A tyrosine on one of the target's helices is the landmark of this site, flanked by a phenylalanine, leucines and charged helix residues. The target is the UPF0250 protein Thpro_021183 from Pseudomonadota, and the binder is a nanobody. Every complex described here is a model, and every binding outcome is predicted rather than measured.

Target sequence: MSDREQDGAETSFEFPCRFPIKVFGPAVPEFRGRVLALIREHAATVDDDAVRENLSRGGRYLSLTVTIEATDRAQLDAIYRALTACELVTMAL

Starting nanobody: QVQLVESGGGLVQPGGSLRLSCAASGIIFSYAMAGWYRQAPGKQRELVARSTSDGSTSYADSVKGRFTISRDNDKSTVYLQMNSLKPEDTAVYYCNIIWYNRARLMLQSSWGQGTQVTVSS

Predicted starting complex, target first:
Amino acid sequence: MSDREQDGAETSFEFPCRFPIKVFGPAVPEFRGRVLALIREHAATVDDDAVRENLSRGGRYLSLTVTIEATDRAQLDAIYRALTACELVTMAL
Amino acid sequence: QVQLVESGGGLVQPGGSLRLSCAASGIIFSYAMAGWYRQAPGKQRELVARSTSDGSTSYADSVKGRFTISRDNDKSTVYLQMNSLKPEDTAVYYCNIIWYNRARLMLQSSWGQGTQVTVSS
């Protein structure tokens, strides 16, 4: 019963859903815009109001929390792949 | 590996309360999406409550006002407080965590083993 539902591809993802994506990188002026551009390539609408930004204790790193209306698993996987490939992104969670 | 340990189920009378706990290890829990699902015999598993990493919560209509999901990131634990329990809440309750596995470059879903909740007089 529960074993059929250990795979994350089909069983626990209920679309559409609100999905917060956390992205970390250097505190440089272009970071926010670059991350939003990557996410927007795959999510039709992401308002600036859906973005929360936090500066690290030392001021050298930013975290962005971008909450999207996720439509399917392939969309999320594409976003994470793009973020992980981006040279400005040190971590996506 | 990721481990989820559920507790708090049991037998309770209608109108009673139970608190379920799910302790997670092997992940950065504060960034994970956590939820509770349930499955009654002969029925499909259904979402009961979900807590996002940013603090948003959502509930199935059948439990709104009676159930409350919460999380304690310091203890890596998600809770489900169940009040005003009804016989139709009888089910196996499962904890679920969605998290990004950077080593595998994929979102993963992990499930607990389930804890039985039985509501009967």

Numbering runs sequentially along each chain, without an antibody scheme. The landmark, target Y80, initially meets Y100 and L107 of the binder's CDR3. CDR1 lies against target F19, K22, F24 and L93, CDR2 covers target P20, and framework residues meet the stretch around target S12. Each variant is built on the incumbent, the best design so far, and compared with it.

## Variant 1

If we introduce D54→Y/I98→D, we see much looser predicted binding. In the incumbent, D54 rests on target P20, and I98 on target S12, F13 and F19. The variant has no reliable pose, but a charge beside those phenylalanines is a plausible cost.

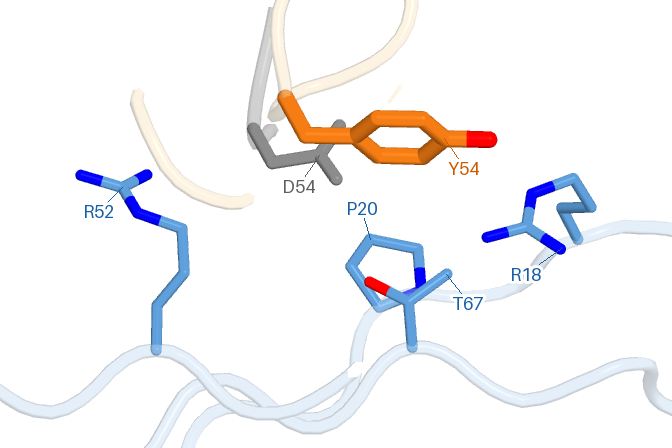
D54→Y near target R18 and P20, with the old side chain gray, the new one orange and target residues blue. Each close-up shows one of several predicted models, with close polar atoms joined by dashes; the description keeps to bonds found in a majority of the models.

## Variant 2

For the binder carrying R102→F, predicted association is strongly disfavored relative to the incumbent. R102 in CDR3 lies against target M91. Phenylalanine might seem a suitable partner for methionine, yet the variant cannot be placed confidently, and the contacts do not explain why.

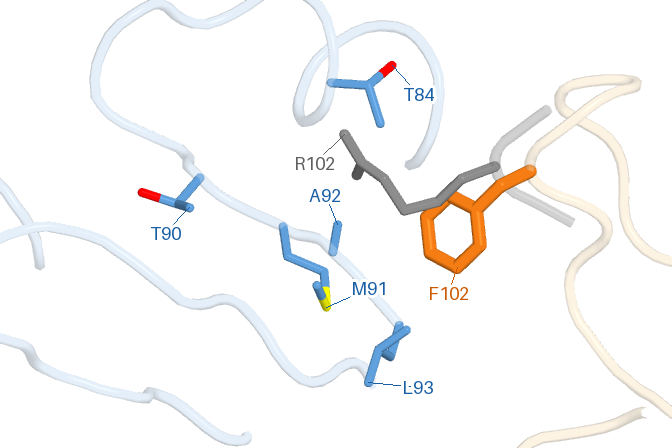
R102→F beside target M91, A92 and L93.

## Variant 3

S53→W/Y100→I is worth a look, because it severely impairs predicted binding. Binder S53 only grazes target P20, whereas Y100 contacts target Y80 and L93 and hydrogen-bonds to T84. With no dependable new pose, both the lost ring and the added CDR2 bulk are suspects.

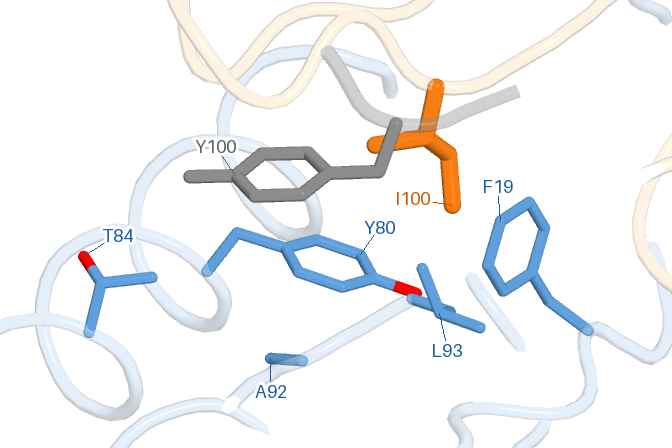
Y100→I among target Y80, T84 and L93.

## Variant 4

Introducing Y31→W/D54→E/N96→Q/Y100→E gives much looser modelled binding. In the incumbent, Y31 covers target K22, F24 and L93, D54 meets target P20, and N96 brushes target S12. The new placement is uncertain, though a carboxylate probably suits target Y80 and L93 poorly compared with the Y100 ring.

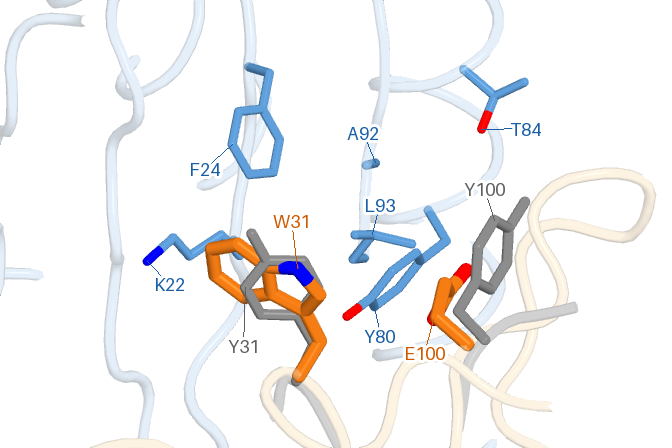
Y31→W/Y100→E laid onto the incumbent's pose, near target F24, Y80 and L93.

## Variant 5

With D54→E/I98→F/Y100→I/M106→Y, computed association is heavily disfavored. The original side chains meet target P20, F19, Y80 and, faintly, R73, respectively, and no trustworthy pose emerges for their replacements. Binder position 100 again loses its ring, but that effect is not isolated.

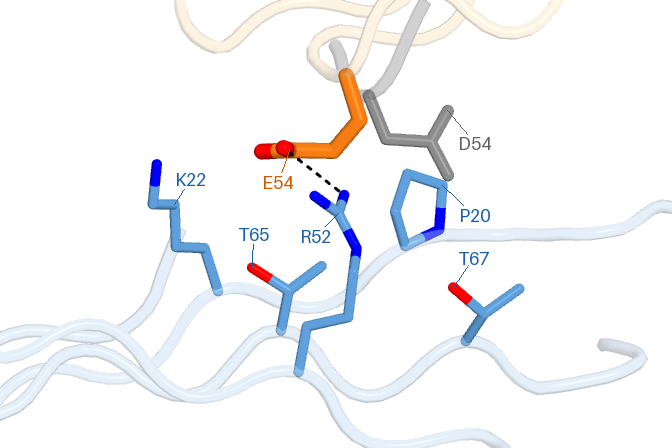
D54→E near target P20, K22 and T65.

## Variant 6

I28→R/Y31→M/I98→Y/L105→N deserves a look, because it greatly weakens predicted binding. Binder I28 and Y31 originally share target L93, I98 sits against target F13 and F19, and L105 skims target T84. Disturbing several nonpolar contacts together may be costly, although the new geometry is unresolved.

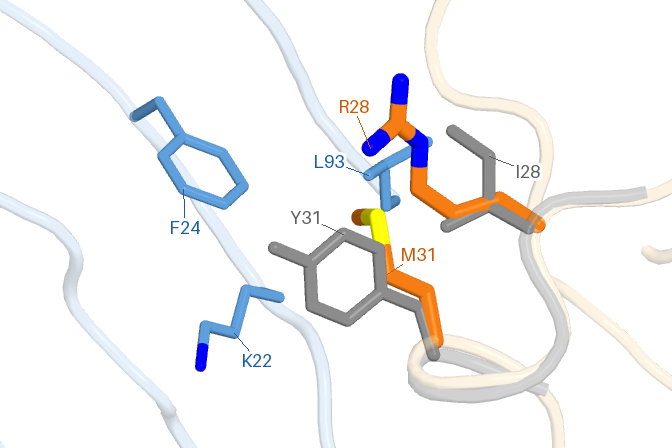
I28→R/Y31→M laid onto the incumbent's pose, beside target K22, F24 and L93.

## Variant 7

If we introduce S53→N, predicted binding loosens. This CDR2 serine makes only glancing contact with target P20, and the asparagine variant has no clear pose. So light a contact does not account for the loss.

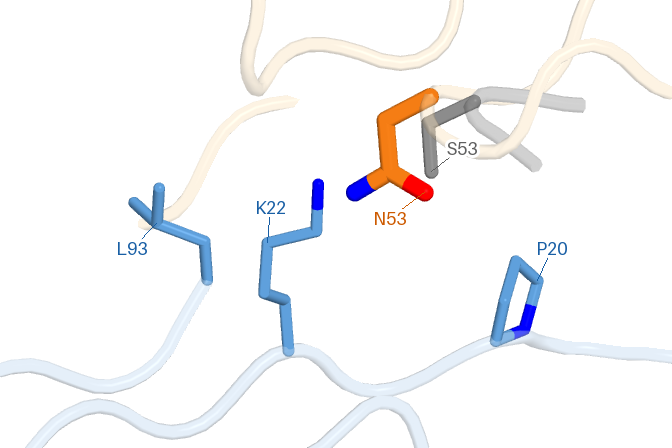
S53→N near target P20, K22 and L93.

## Variant 8

For the binder carrying Y31→L/A34→V, modelled association is strongly disfavored, and the starting design remains the incumbent. Binder A34 has no stable target contact, while Y31 spans target K22, F24 and L93. Leucine may cover that surface less well than a flat ring, but no reliable pose confirms this.

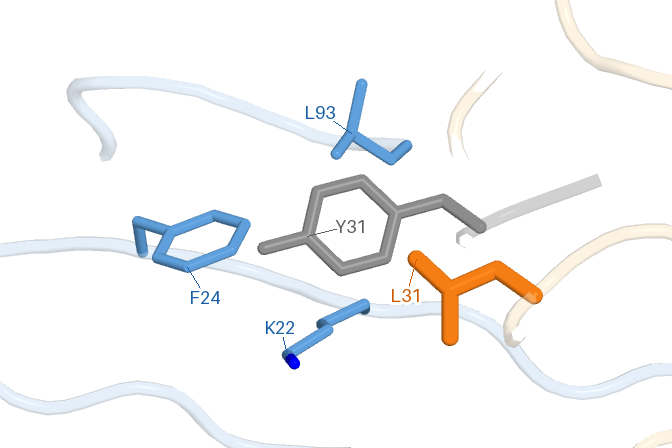
Y31→L beside target K22, F24 and L93.

## Variant 9

Y100→F/L107→F is worth a look, because it greatly improves predicted binding, and both mutations are carried forward. Binder F100 stays against target Y80, giving up the contact with L93 and the hydrogen bond to T84. The tyrosine hydroxyl therefore appears dispensable in this setting.

Binder F107 keeps the leucine's contacts with target F13, F19, L76 and Y80 and adds packing against R73 and D77. Its backbone hydrogen bond moves from target R73 to D77, and binder L105 gains one to target R81. The larger ring plausibly seats CDR3 better along the helix, although neither mutation is tested alone.

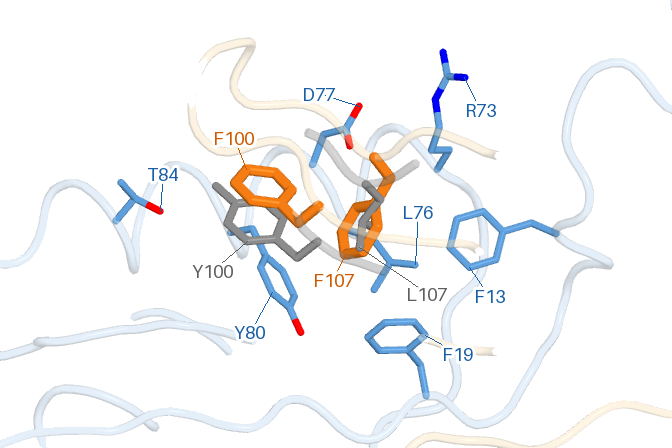
Y100→F/L107→F among target F19, L76, D77 and Y80.

## Variant 10

Introducing I98→L gives tighter predicted binding and a new incumbent. The isoleucine rests on target S12 and F13, whereas leucine just brushes F19. The pose shifts: binder R50 gains a hydrogen bond to the backbone of target E14, L105 moves its packing from target R81 to T84, and F107 leaves target F13. The benefit may come from this reseating, since the leucine itself touches little.

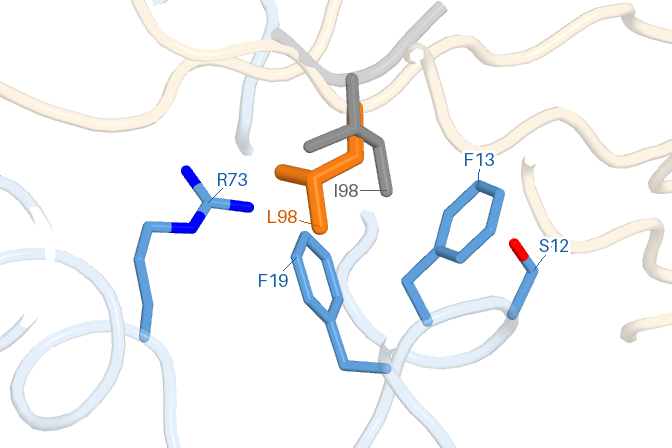
I98→L near target S12, F13 and F19.

## Variant 11

With A34→V/S109→G, computed association is disfavored relative to the incumbent. Binder position 34 still lacks a steady partner, and 109 trades faint contact with target D7 and E10 for faint contact with R73. These contacts explain little, though glycine could make CDR3 more flexible.

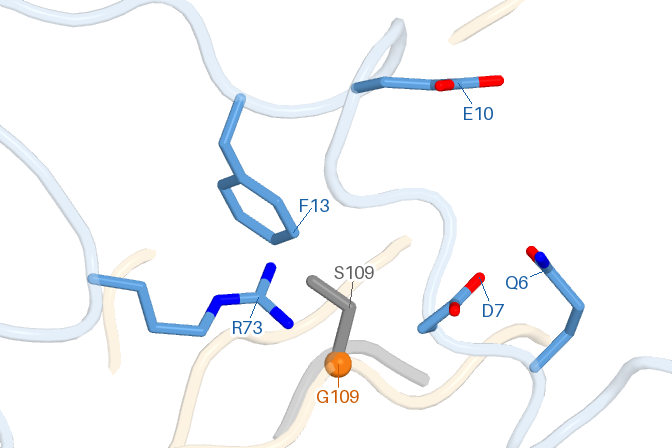
S109→G near target D7, E10 and R73.

## Variant 12

D54→E merits a look, because it leaves predicted binding about where it is. The aspartate forms a salt bridge with target R18 and touches P20. In a shifted pose, glutamate loses the bridge but keeps target P20 and reaches T65, perhaps an even trade. The incumbent retains D54.

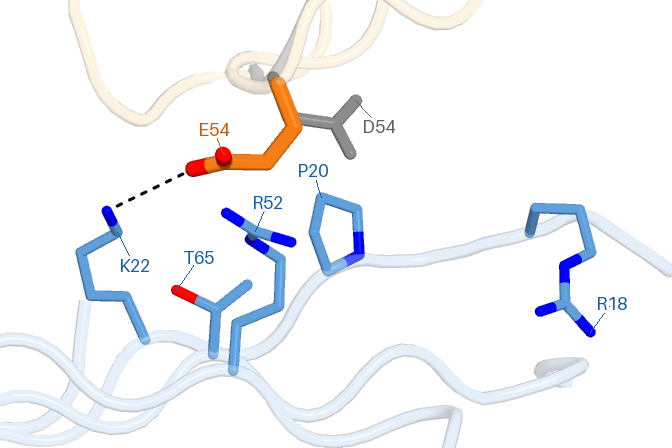
D54→E among target R18, P20 and T65.

## Variant 13

If we introduce I28→V/R50→Y/R102→Y/L105→S, modelled binding is far looser. Binder V28 loses a marginal contact with target L93, Y50 lacks the arginine's hydrogen bond to target E14, and S105 rests on target R81 instead of T84. Binder Y102 leaves target M91 for T84 and a hydrogen bond to the A92 backbone. The new contacts apparently fail to compensate, but no single mutation can be blamed.

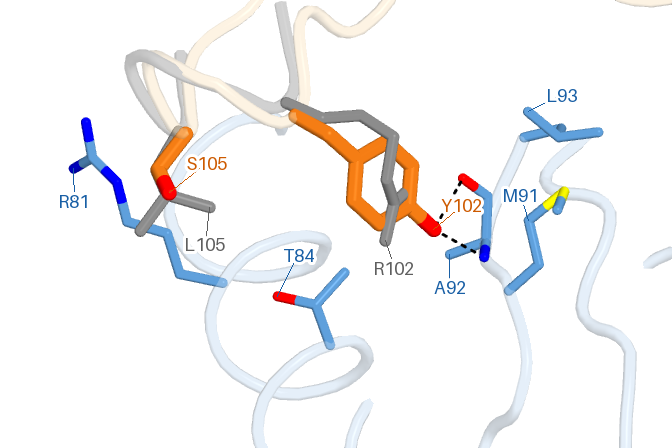
R102→Y/L105→S near target R81, T84, M91 and A92.

## Variant 14

For the binder carrying L105→M, predicted association is on par with the incumbent, which stays. Methionine preserves the backbone hydrogen bond to target R81 and the contact with T84, and also lies along R81. Either nonpolar side chain seems adequate on this part of the helix.

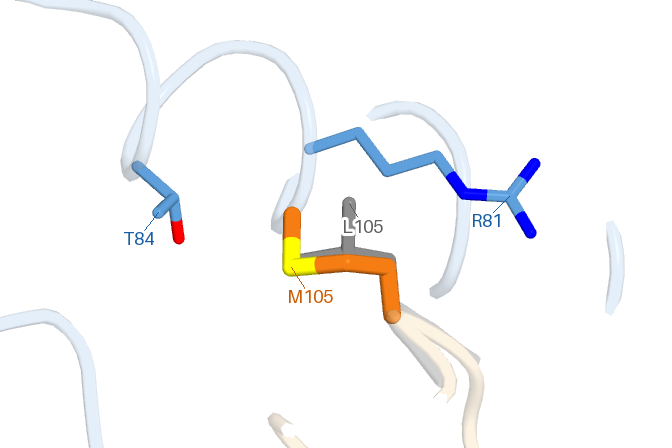
L105→M beside target R81 and T84.

## Variant 15

Y31→V/L98→P is worth a look, because it impairs predicted binding. The short valine loses the tyrosine's contacts with target K22 and L93, while proline meets target F13 instead of grazing F19. Binder R50 also loses its bond to target E14, and R102 its contact with target M91, suggesting a wider disturbance.

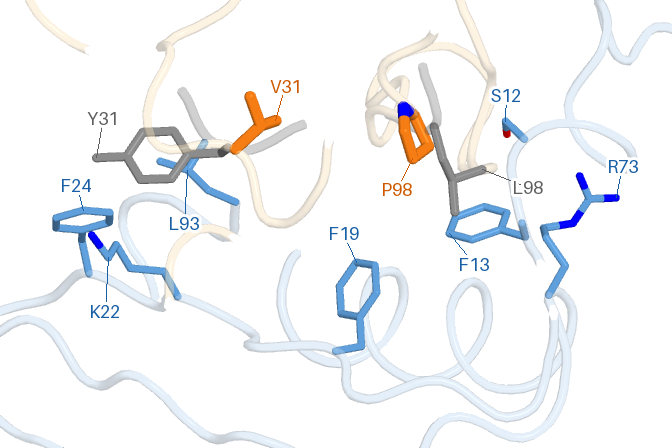
Y31→V/L98→P near target F13, F19, K22 and L93.

## Variant 16

Introducing L98→I/F100→Y/R104→V/F107→L gives much looser computed binding. This restores the starting sequence except for V104, which loses a light touch on target R81. Binder Y100 regains its hydrogen bond to target T84, but the backbone bond at 107 returns from target D77 to R73, and L105 loses its bond to target R81. The reversal supports the idea that the seating of CDR3 matters.

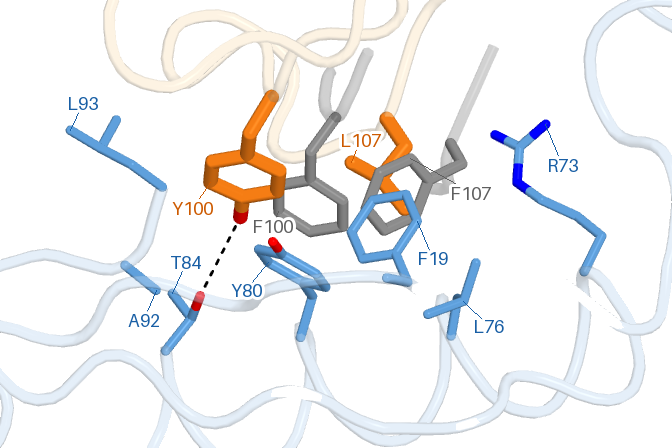
F100→Y/F107→L among target F19, R73, Y80 and T84.

## Variant 17

With F100→V/R102→K, predicted association is strongly disfavored. Valine still touches target Y80 and adds L93, while lysine only skims target M91, where arginine rests more fully. A small branched side chain may be a poor substitute for a ring against target Y80, but either mutation could be responsible.

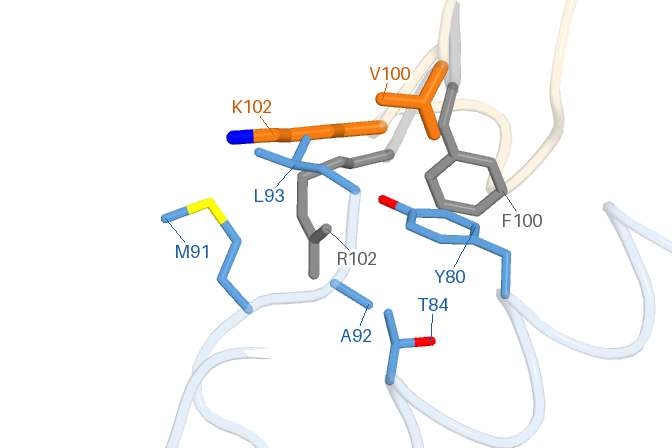
F100→V/R102→K near target Y80, M91 and L93.

## Variant 18

S110→D deserves a look, because it hardly moves predicted binding. This CDR3 serine grazes target D7, and aspartate has no lasting partner, so the position seems peripheral. The incumbent is unchanged.

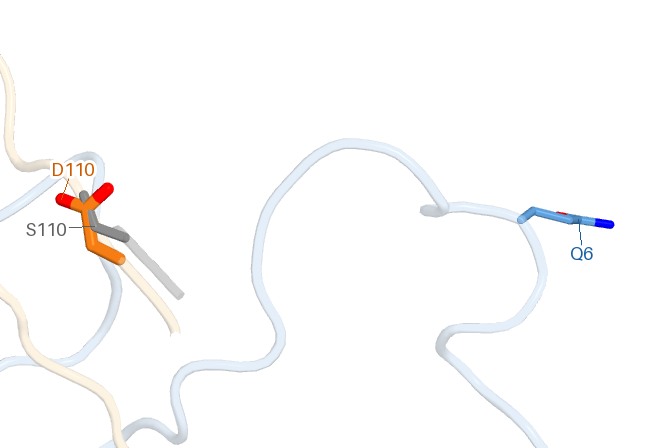
S110→D shown with target Q6.

## Variant 19

If we introduce T52→S/S53→Q/L105→M/M106→T, we see tighter predicted binding, and the variant becomes the incumbent. In CDR2, S52 keeps target P20, while the longer Q53 goes beyond serine's light touch to lie against target F19 and P20. In CDR3, M105 adds packing against target R81, and T106 hydrogen-bonds to target D77, which the methionine only brushes.

The pose also shifts, bringing framework Y37 and R45 against target E14 and F13, respectively. Because L105→M alone is neutral, the gain probably involves the other mutations, whose shares cannot be separated.

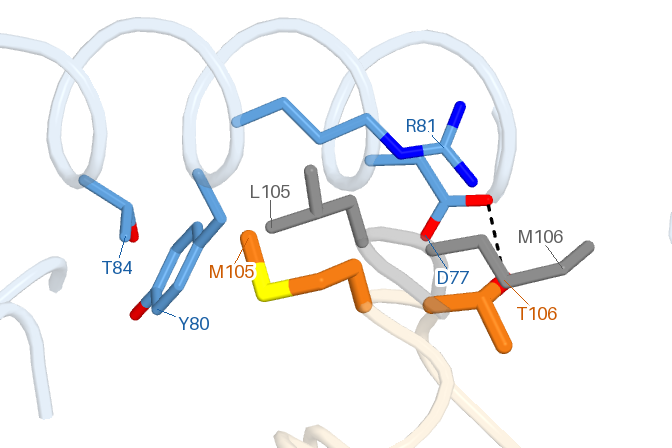
L105→M/M106→T beside target D77, R81 and T84.

## What the target wants

The best design is variant 19, predicted to bind far better than the start. It carries T52→S/S53→Q/I98→L/Y100→F/L105→M/M106→T/L107→F.

Final nanobody: QVQLVESGGGLVQPGGSLRLSCAASGIIFSYAMAGWYRQAPGKQRELVARSSQDGSTSYADSVKGRFTISRDNDKSTVYLQMNSLKPEDTAVYYCNILWFNRARMTFQSSWGQGTQVTVSS

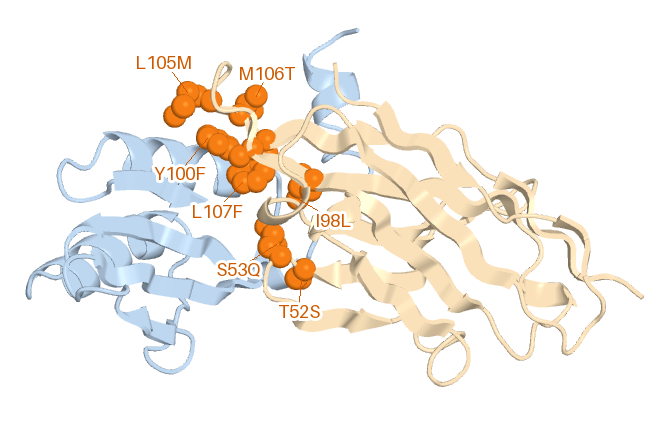
The final complex, with the target pale blue, the binder pale orange and side chains that differ from the start as orange spheres.

The predictions favor a CDR3 that sets nonpolar rings against target Y80. Phenylalanines at binder 100 and 107 together bring the largest gain, with F107 also reaching target F19, R73 and L76. Leucine is preferred at binder 98, where it ends up against target F15 and F19, and either leucine or methionine serves at 105. Polar contacts border this core: the binder makes backbone hydrogen bonds to target D77 and R81, and the small, polar T106 also bonds to target D77.

Elsewhere, the favored design keeps aromatic Y31 on target L93, and the long arginines R50 and R102 bonded to the target backbone at E14 and A92. Its CDR2 covers target P20 with a small residue at 52, glutamine at 53 and an acid at 54, while its framework holds target F13 and E14.

The predictions disfavor phenylalanine at binder 102 and asparagine at 53, each tested alone. With less certainty, because the mutations come in combinations, they also argue against removing the ring at binder 100, replacing Y31 or R50, and putting a charge, an aromatic ring or proline at 98.